Reading an antibody interface on a bacterial oxidoreductase, one edit at a time

One phenylalanine at this site begins a short strand whose backbone is open to pairing, so a binder can hold it by its main chain as well as by its side chains. It belongs to an SDR family NAD(P)-dependent oxidoreductase from Enterobacterales, an enzyme family that uses a nicotinamide cofactor. Nothing here was tested in a laboratory: the structures and the effects on binding are all model predictions.

Target sequence: MILSAFSLEGKVAVVTGCDTGLGQGMALGLAQAGCDIVGINIVEPTETIEQVTALGRRFLSLTADLRKIDGIPELLDRAVAEFGHIDILVNNAGLIRR
Starting design, an antibody Fv: VH: QVQLVQSGAEVKKPGSSVKVSCKASGGTFSGRSISWVRQAPGQGLEWMGWIFLSSGLSNYAQKFQGRVIITADESSNTAYMELNSLKSEDTAVYYCAKLNSYEKRNDIALLLPYSRIWGQGTMVTVSS VL: DIVLTQTPLSLPVSLGDQASISCRSSQSVVNSFGTSTLHWYLQKPGQSPKLLIYKVSDRASGVPDRFSGSGSGTDFTLKISRVEAEDLGVYFCSQAIVKPTITFGAGTKLELK

Predicted starting complex, target first:
């Protein structure tokens, strides 16, 4: 039962910039731990979607220009409307743009 | 178009291992998932597992858990299936196939897996 | 585990005949979108399997309209309105609804009388 105590089963994670690289890795790791994923990306992250859904998790794909952060609250509202909650937020887009 | 090209036929003794390769070539680079399916002579299809080439993320059918190792080399666009502790009942044609599709509704994606592209198959014969 | 039962296991035909192949699942194959995740493959003699129909009734690219799929719940049917020589081979149904595992039916061999 100790392994179940580290599970994120049923949690919802928002990951920005998860189409490749570190963001993709974080989204996949969270999905392996039991999270449904909300991805916020400039383009649809087809590879990440394929892998998260192959793990049996749902993926909400929100397309947004991450340089225009004014719209982020509306995107989070959309995620809450879909899942009822958000448990984890990974703002990876700022880390990659350097 | 995209092709999956597998390594050649192998003859193996019981108790040994086999490692079959599957290389994706031609077409766009976006198709990065590989599934493994085997077919014993005169029998049906049996799914073994899948891997995503870019992440190395894999999943195995319960029957093969502990005996199969599926790996990938993203730089060469190649997946490998290694089956250990071979028995005569492991004699089969081993196929790789490009796995994946998802269905999207209202921006939410769910798994809808089927395989459109299959390798030519690799015959593995296990005999004394 | 979901079991897919195909009938018949062997279907002898003459060219030009209609053919009908059944696939029954031990449980519903409907996902949370309401989509039945039941697919059909054809394996011609000496060849790898090829996708024929996905999502019960959608023909894969290049598949002629003499092939049709139907069904709901647990009972599914593949029909060939007029069998041609290139249609001979083994037909498999497939699903992957529970815990991203894939299962296949045992196959139906379509062969000449």
């Amino acid at each position: 039962m100790i392994l179940s105590a580290f599970s994120l089963e049923g949690k919802v994670a928002v990951v920005t910039g998860c189409d490749t690289g570190l963001g993709q890795g974080m989204a996949l790791g969270l999905a392996q731990a039991g999270c449904d994923i909300v991805g916020i990306n400039i383009v649809e992250p087809t590879e990440t979607i394929e892998q998260v859904t192959a793990l049996g998790r749902r993926f909400l794909s929100l397309t947004a220009d991450l340089r225009k952060i004014d719209g982020i609250p509306e995107l989070l509202d959309r995620a809450v409307a879909e899942f009822g909650h958000i448990d984890i937020l990974v703002n990876n887009a700022g880390l990659i743009r350097r | 178009q995209v092709q999956l090209v597998q390594s050649g036929a192998e003859v193996k003794k019981p108790g040994s291992s086999v490692k079959v390769s599957c290389k994706a070539s031609g077409g766009t680079f976006s198709g990065r998932s590989i599934s493994w399916v085997r077919q014993a002579p005169g029998q049906g299809l049996e799914w073994m597992g899948w891997i995503f080439l870019s992440s190395g993320l894999s999943n195995y059918a319960q029957k093969f858990q502990g005996r199969v190792i599926i790996t990938a080399d993203e730089s060469s666009n190649t997946a490998y299936m290694e089956l250990n502790s071979l028995k005569s009942e492991d004699t089969a044609v081993y196929y790789c196939a490009k796995l994946n599709s998802y269905e999207k509704r209202n921006d939410i994606a769910l798994l809808l897996p089927y395989s459109r592209i299959w390798g030519q198959g690799t015959m593995v014969t296990v005999s004394s | 585990d979901i079991v897919l039962t195909q009938t018949p296991l062997s279907l002898p035909v003459s060219l030009g005949d209609q053919a009908s192949i059944s696939c029954r699942s031990s449980q519903s194959v409907v996902n949370s979108f309401g989509t039945s995740t039941l697919h059909w493959y054809l394996q011609k003699p000496g060849q790898s399997p090829k996708l024929l129909i996905y999502k019960v009734s959608d023909r894969a690219s290049g598949v002629p309209d003499r092939f049709s799929g139907s069904g709901s719940g647990t009972d599914f049917t593949l029909k060939i309105s007029r069998v041609e020589a290139e249609d001979l081979g083994v037909y498999f149904c497939s699903q992957a609804i529970v815990k991203p595992t894939i299962t296949f039916g045992a196959g139906t061999k379509l062969e000449l009388k």

Residues are counted sequentially along each chain shown, not by an antibody numbering scheme. The phenylalanine is target Phe59, and the strand runs on through Leu60, Ser61 and Leu62. Beside it lies a helix bearing Glu47, Glu50 and Gln51. In the starting design, the heavy-chain CDR-H3 loop ran along the strand, where Asp107 and Ala109 paired backbone to backbone with target Ser61 and Phe59. Heavy-chain CDR-H1 and CDR-H2 covered the helix, with Arg32 in a salt bridge to target Glu47. The light chain added only a small contact, from Pro100 to target Ala54. This starting design was the first template.

The first design carried two heavy-chain edits, aspartate 107 to tyrosine and alanine 109 to threonine, at the two residues that paired with target Ser61 and Phe59. It scored far below the template, which stayed unchanged. Neither new side chain could be placed reliably. Both are bulkier than the ones they replaced, which may have disturbed the pairing, but the two effects cannot be separated.

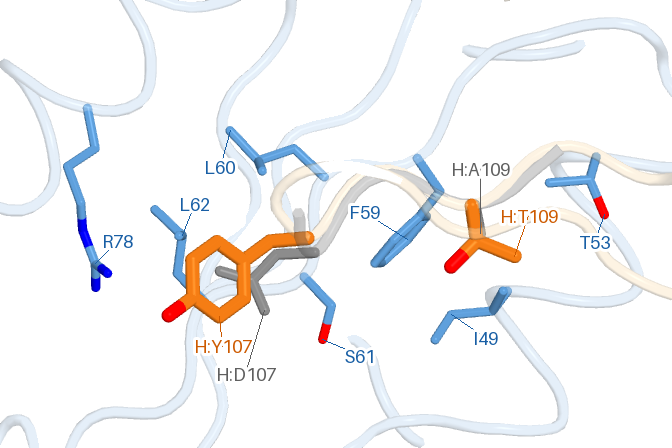
Heavy-chain aspartate 107 to tyrosine and alanine 109 to threonine, with old side chains in gray, new ones in orange and target residues, including Phe59 and Ser61, in blue. Each close-up shows one of several predicted models, with close polar atoms joined by dashes; the text follows the consensus of the predictions, so the two can differ.

The next edit was heavy-chain isoleucine 108 to leucine, between those two pairing residues. Ile108 had packed against target Glu82. The design outperformed the template in silico and replaced it. Leu108 kept the Glu82 contact and added target Leu60, and this extra greasy contact probably helped.

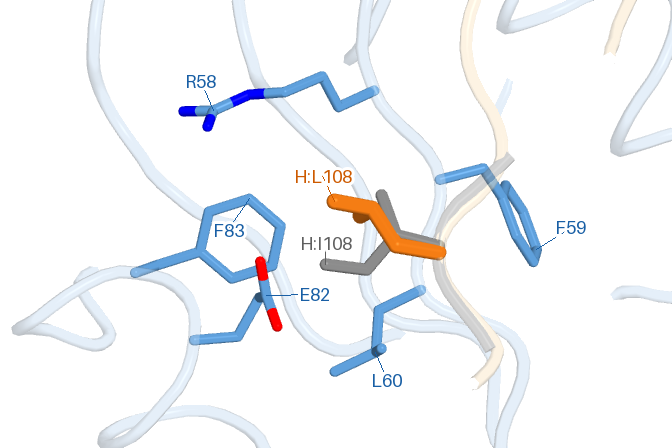
Heavy-chain isoleucine 108 to leucine, near target Leu60 and Glu82.

Heavy-chain tyrosine 102 to histidine came next. Tyr102, also in CDR-H3, lay against target Ile49, Glu50 and Thr53 on the helix. The edit was predicted to weaken binding severely, so the template stood. His102 touched the same three residues, so the contacts do not explain the loss; histidine's smaller, more polar ring may suit the spot less well.

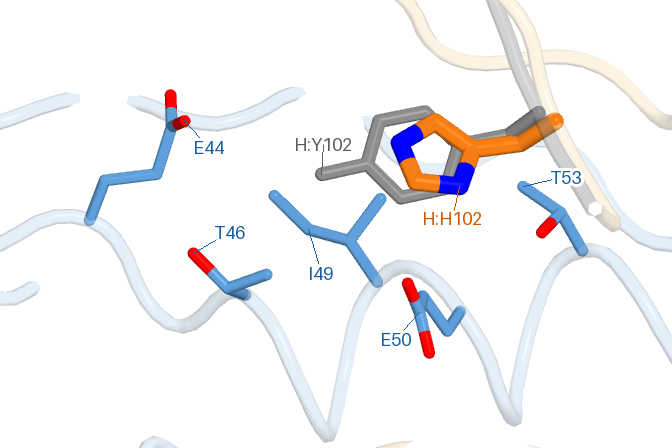
Heavy-chain tyrosine 102 to histidine, near target Ile49, Glu50 and Thr53.

Heavy-chain aspartate 107 to asparagine revisited the partner of target Ser61, this time alone. Asp107 also packed against target Leu62. Predicted affinity was essentially unchanged, and the template was kept. Asn107 held the backbone pairing, and its side chain gained a hydrogen bond to the backbone of Ser61. Asparagine is close to aspartate in size and also polar, so the negative charge seems to matter little here.

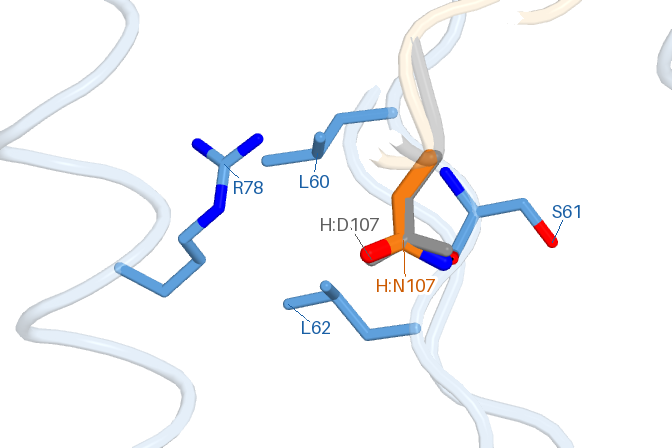
Heavy-chain aspartate 107 to asparagine, near target Ser61 and Leu62.

Heavy-chain tyrosine 102 to arginine put a long, charged side chain where the aromatic ring had met target Ile49, Glu50 and Thr53. The predicted effect was strongly negative, and the template did not change. Arg102 had no reliable modelled position. Nearby target acids might seem to invite a positive charge, but that evidently did not make up for the lost ring.

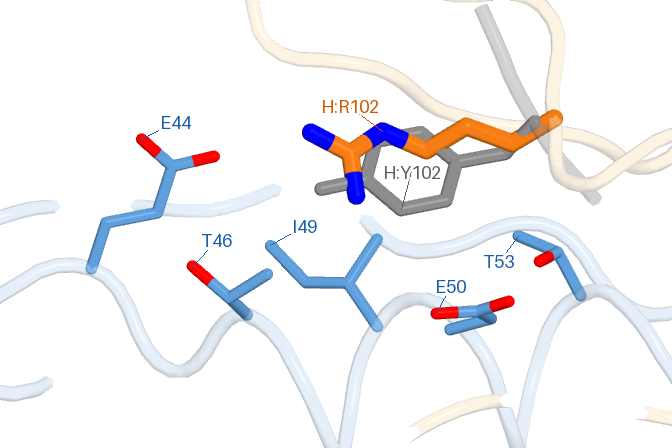
Heavy-chain tyrosine 102 to arginine, near target Glu44, Ile49 and Glu50.

Two edits then came together: heavy-chain serine 55 to threonine, in CDR-H2, and light-chain serine 32 to arginine, in CDR-L1. Heavy-chain Ser55 had a hydrogen bond to target Gln51, while light-chain Ser32 had no steady contact. The pair scored above the template, and both edits were carried forward. Thr55 kept its hydrogen bond and also packed against target Leu28 and Gln51. Light-chain Arg32 lay along target Arg58 despite their like charges. Extra contact area is a plausible reason, though the pair does not show which edit mattered.

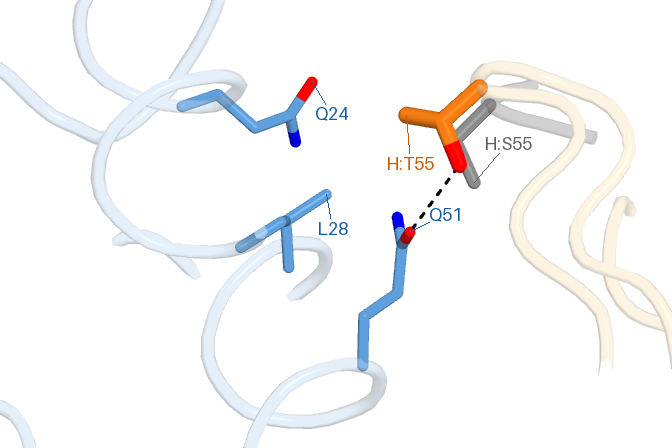
Heavy-chain serine 55 to threonine, near target Leu28 and Gln51.

The following design combined heavy-chain threonine 55 to leucine with aspartate 107 to asparagine. Thr55 was bonded to target Gln51 and packed against Leu28; Asp107 paired with Ser61. The design fell far short of the template, which remained in place. Leu55 still met Leu28 but lost the Gln51 hydrogen bond. Since asparagine 107 had been nearly neutral alone on an earlier template, the loss of polarity at 55 is the likelier cause, though not a proven one.

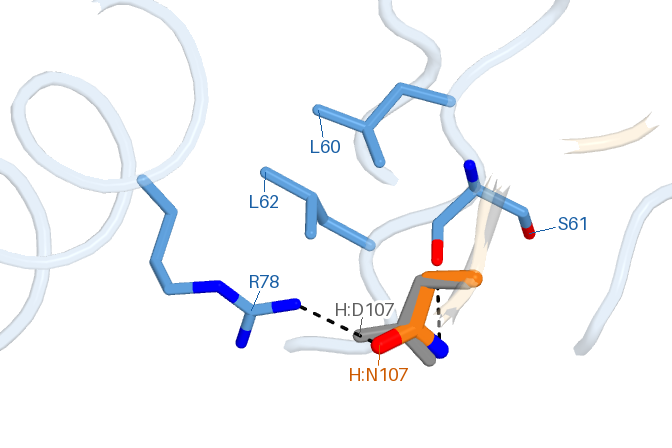
Heavy-chain aspartate 107 to asparagine, near target Ser61 and Leu62.

Next came heavy-chain serine 30 to asparagine, in CDR-H1, with tyrosine 102 to leucine. Ser30 only grazed target Glu50, while Tyr102 now reached Thr46 as well as Ile49, Glu50 and Thr53. Predicted affinity decreased sharply, and the template held. Asn30 made only a slight contact with Glu47, and Leu102 kept Ile49 and Glu50 alone. The lost aromatic ring may be to blame, as single edits at 102 had also done badly, but the pair leaves this open.

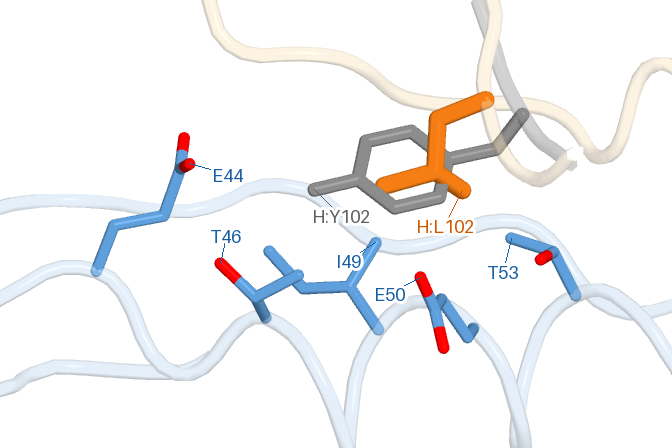
Heavy-chain tyrosine 102 to leucine, near target Thr46, Ile49, Glu50 and Thr53.

Heavy-chain tyrosine 102 to isoleucine was then paired with alanine 109 to tryptophan, changing the ring over the target helix and the small residue paired with Phe59. In silico, the design underperformed the template by a wide margin and was dropped. Neither new side chain could be placed with confidence. One edit removed an aromatic ring and the other added great bulk beside the strand; either could have done the harm.

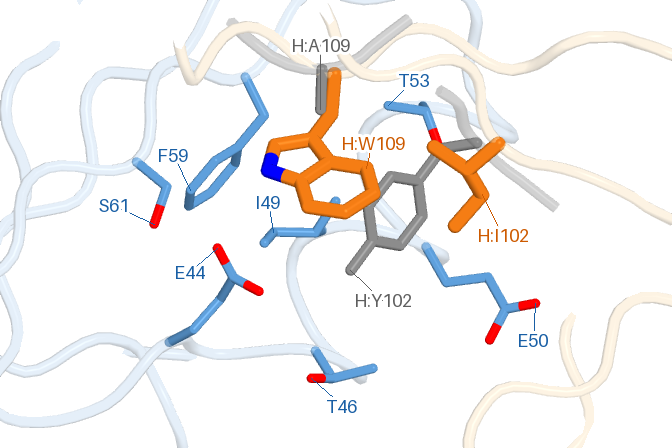
Heavy-chain tyrosine 102 to isoleucine and alanine 109 to tryptophan, near target Ile49, Glu50 and Phe59.

Another pair joined heavy-chain leucine 57 to aspartate, in CDR-H2, with leucine 111 to isoleucine, in CDR-H3. Leu57 had packed against target Gln32, Gln51 and Leu55, and Leu111 against Thr53. The design was predicted to bind far more weakly than the template, which stayed. Asp57 had no steady contact, whereas Ile111 met both Thr53 and Ala54. A charged group replacing a greasy one at 57 is a reasonable suspect, but the edits were not tested apart.

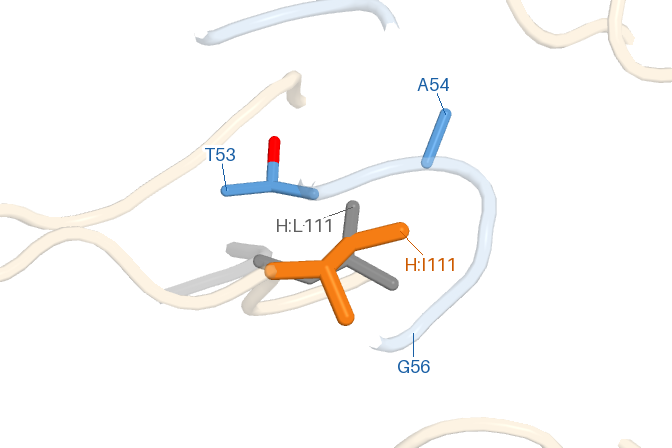
Heavy-chain leucine 111 to isoleucine, near target Thr53 and Ala54.

Heavy-chain lysine 104 to valine altered a CDR-H3 residue that formed a salt bridge with target Glu44. The design scored below the template, a clear but not extreme drop, and was not kept. Val104 made no steady contact, as might be expected of an uncharged side chain that cannot replace the salt bridge.

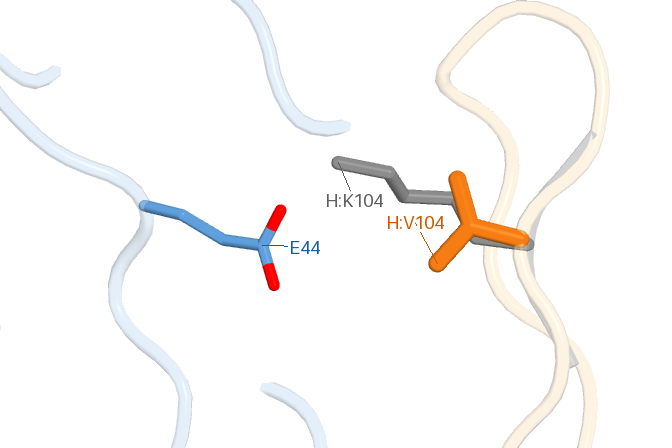
Heavy-chain lysine 104 to valine, near target Glu44.

Heavy-chain alanine 109 to glutamine tested the partner of target Phe59 by itself. The predicted effect was strongly negative, leaving the template as it was. Gln109 kept the backbone pairing and even packed against target Ile49, so missing contacts at this position are not the explanation. The added size may strain the close fit beside the strand.

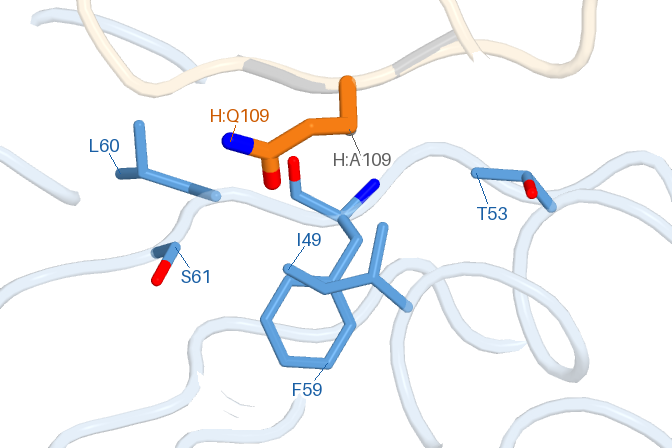
Heavy-chain alanine 109 to glutamine, near target Ile49 and Phe59.

Heavy-chain alanine 109 to valine came with light-chain arginine 32 to asparagine. Ala109 paired with target Phe59, and light-chain Arg32 lay along target Arg58. Together the edits were predicted to weaken binding greatly, and neither was adopted. Both new side chains lacked a dependable placement. Valine is again larger than alanine, but the light-chain edit may share the blame.

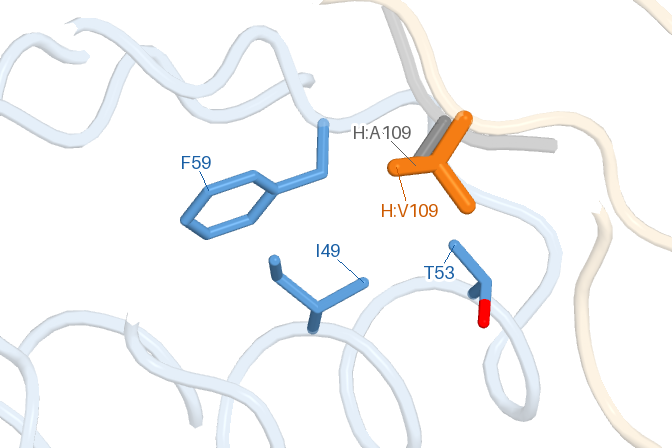
Heavy-chain alanine 109 to valine, near target Ile49, Thr53 and Phe59.

Heavy-chain leucine 110 to lysine changed a CDR-H3 residue packed against target Arg58. The design scored far below the template, which was retained. Lys110 lost Arg58 and made only slight contact with Thr53. A positive charge is a poor match for a neighboring arginine.

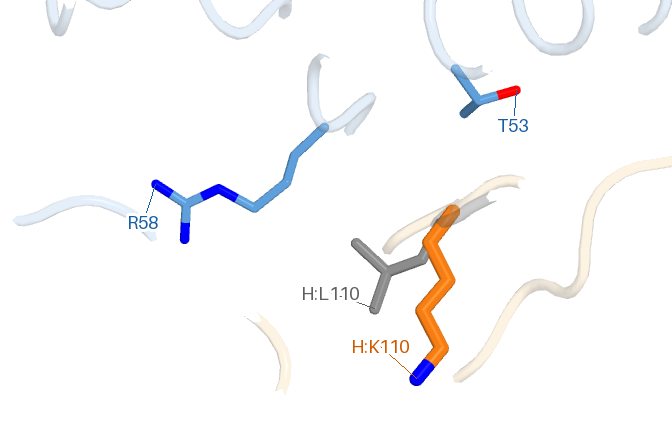
Heavy-chain leucine 110 to lysine, near target Thr53 and Arg58.

Heavy-chain leucine 110 to phenylalanine kept that position greasy but made it larger and aromatic. Predicted affinity decreased, though less than with lysine, and the template remained. Phe110 also lost Arg58 and only brushed Thr53, although light-chain Phe33 now packed against Arg58. The larger ring probably fitted less well than leucine.

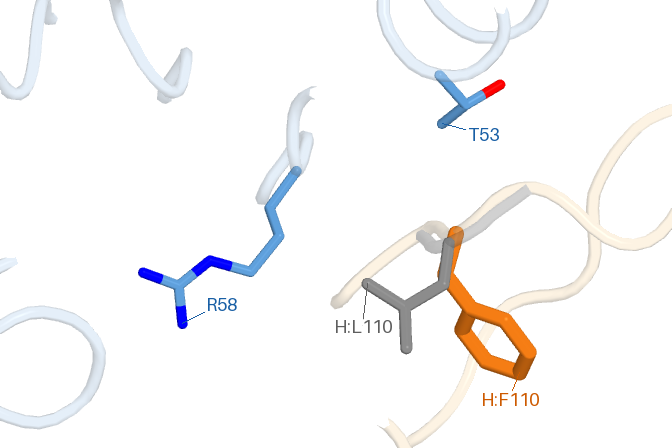
Heavy-chain leucine 110 to phenylalanine, near target Thr53 and Arg58.

Heavy-chain lysine 104 to tyrosine returned to the salt bridge with target Glu44. The design did much worse than the template in silico and was set aside. Tyr104 formed a hydrogen bond to Glu44 and packed against Glu44, Ile49 and Ser61, yet these gains did not compensate. The missing positive charge is the likely reason, as it could be for valine.

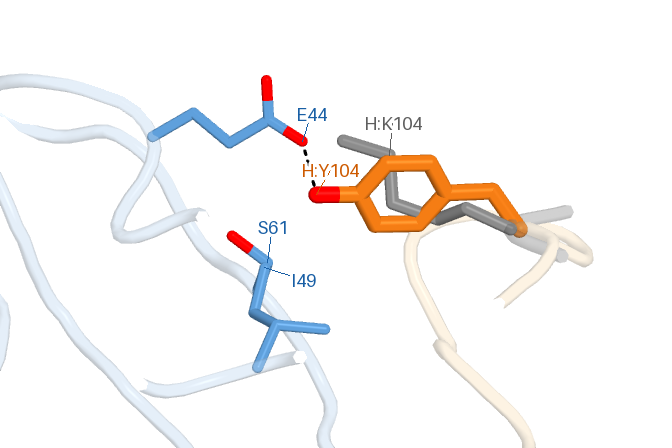
Heavy-chain lysine 104 to tyrosine, near target Glu44, Ile49 and Ser61.

Heavy-chain asparagine 100 to isoleucine altered a CDR-H3 residue that made only slight contact with target Glu50 and Ala54. The design scored above the template and took its place. Ile100 touched the same two residues just as lightly, and Thr55 no longer packed against Leu28, so the contacts do not explain the gain.

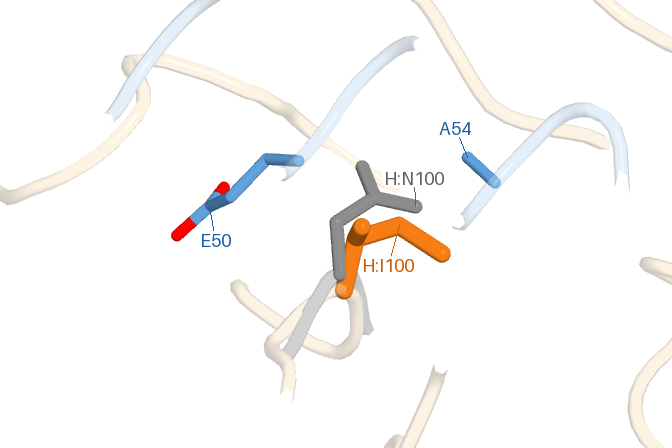
Heavy-chain asparagine 100 to isoleucine, near target Glu50 and Ala54.

That was the last design and the overall best, predicted to bind far more strongly than the starting one. It carries heavy-chain threonine 55, isoleucine 100 and leucine 108, and light-chain arginine 32.

Final design: VH: QVQLVQSGAEVKKPGSSVKVSCKASGGTFSGRSISWVRQAPGQGLEWMGWIFLSTGLSNYAQKFQGRVIITADESSNTAYMELNSLKSEDTAVYYCAKLISYEKRNDLALLLPYSRIWGQGTMVTVSS VL: DIVLTQTPLSLPVSLGDQASISCRSSQSVVNRFGTSTLHWYLQKPGQSPKLLIYKVSDRASGVPDRFSGSGSGTDFTLKISRVEAEDLGVYFCSQAIVKPTITFGAGTKLELK

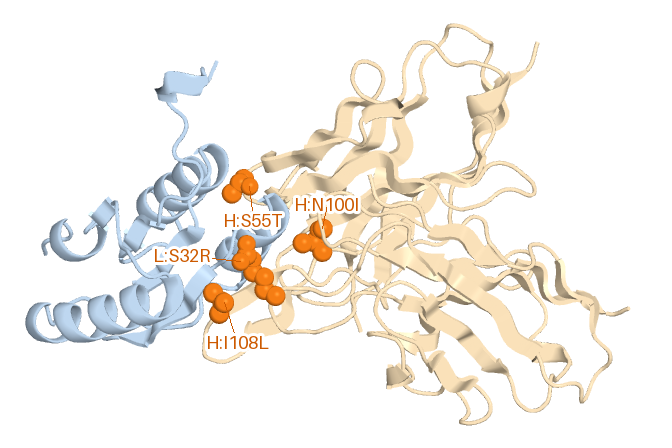
The whole final complex, with the target in pale blue, the binder in pale orange and the side chains that differ from the start as orange spheres.

For this target, the predictions favor a heavy-chain CDR-H3 that pairs with the strand while its side chains grip either side. Position 109 should stay small: alanine was the best residue tried, and glutamine failed even alone. Position 107 accepted aspartate or asparagine. Leucine suits 108, near target Leu60 and Glu82, and 110, against Arg58, where lysine and phenylalanine both fell short. Tyrosine belongs at 102, since histidine and arginine each failed alone, and leucine and isoleucine failed in pairs. Position 104 wants lysine's positive charge facing Glu44. On the helix, threonine at 55 seems favorable for reaching Gln51, and leucine at 57 for greasy contact, but both were judged only in combinations. The same doubt covers light-chain arginine 32, while isoleucine at 100 helped for reasons the contacts do not show. What to avoid, then, is bulk at 109, loss of the ring at 102 and loss of the charge at 104.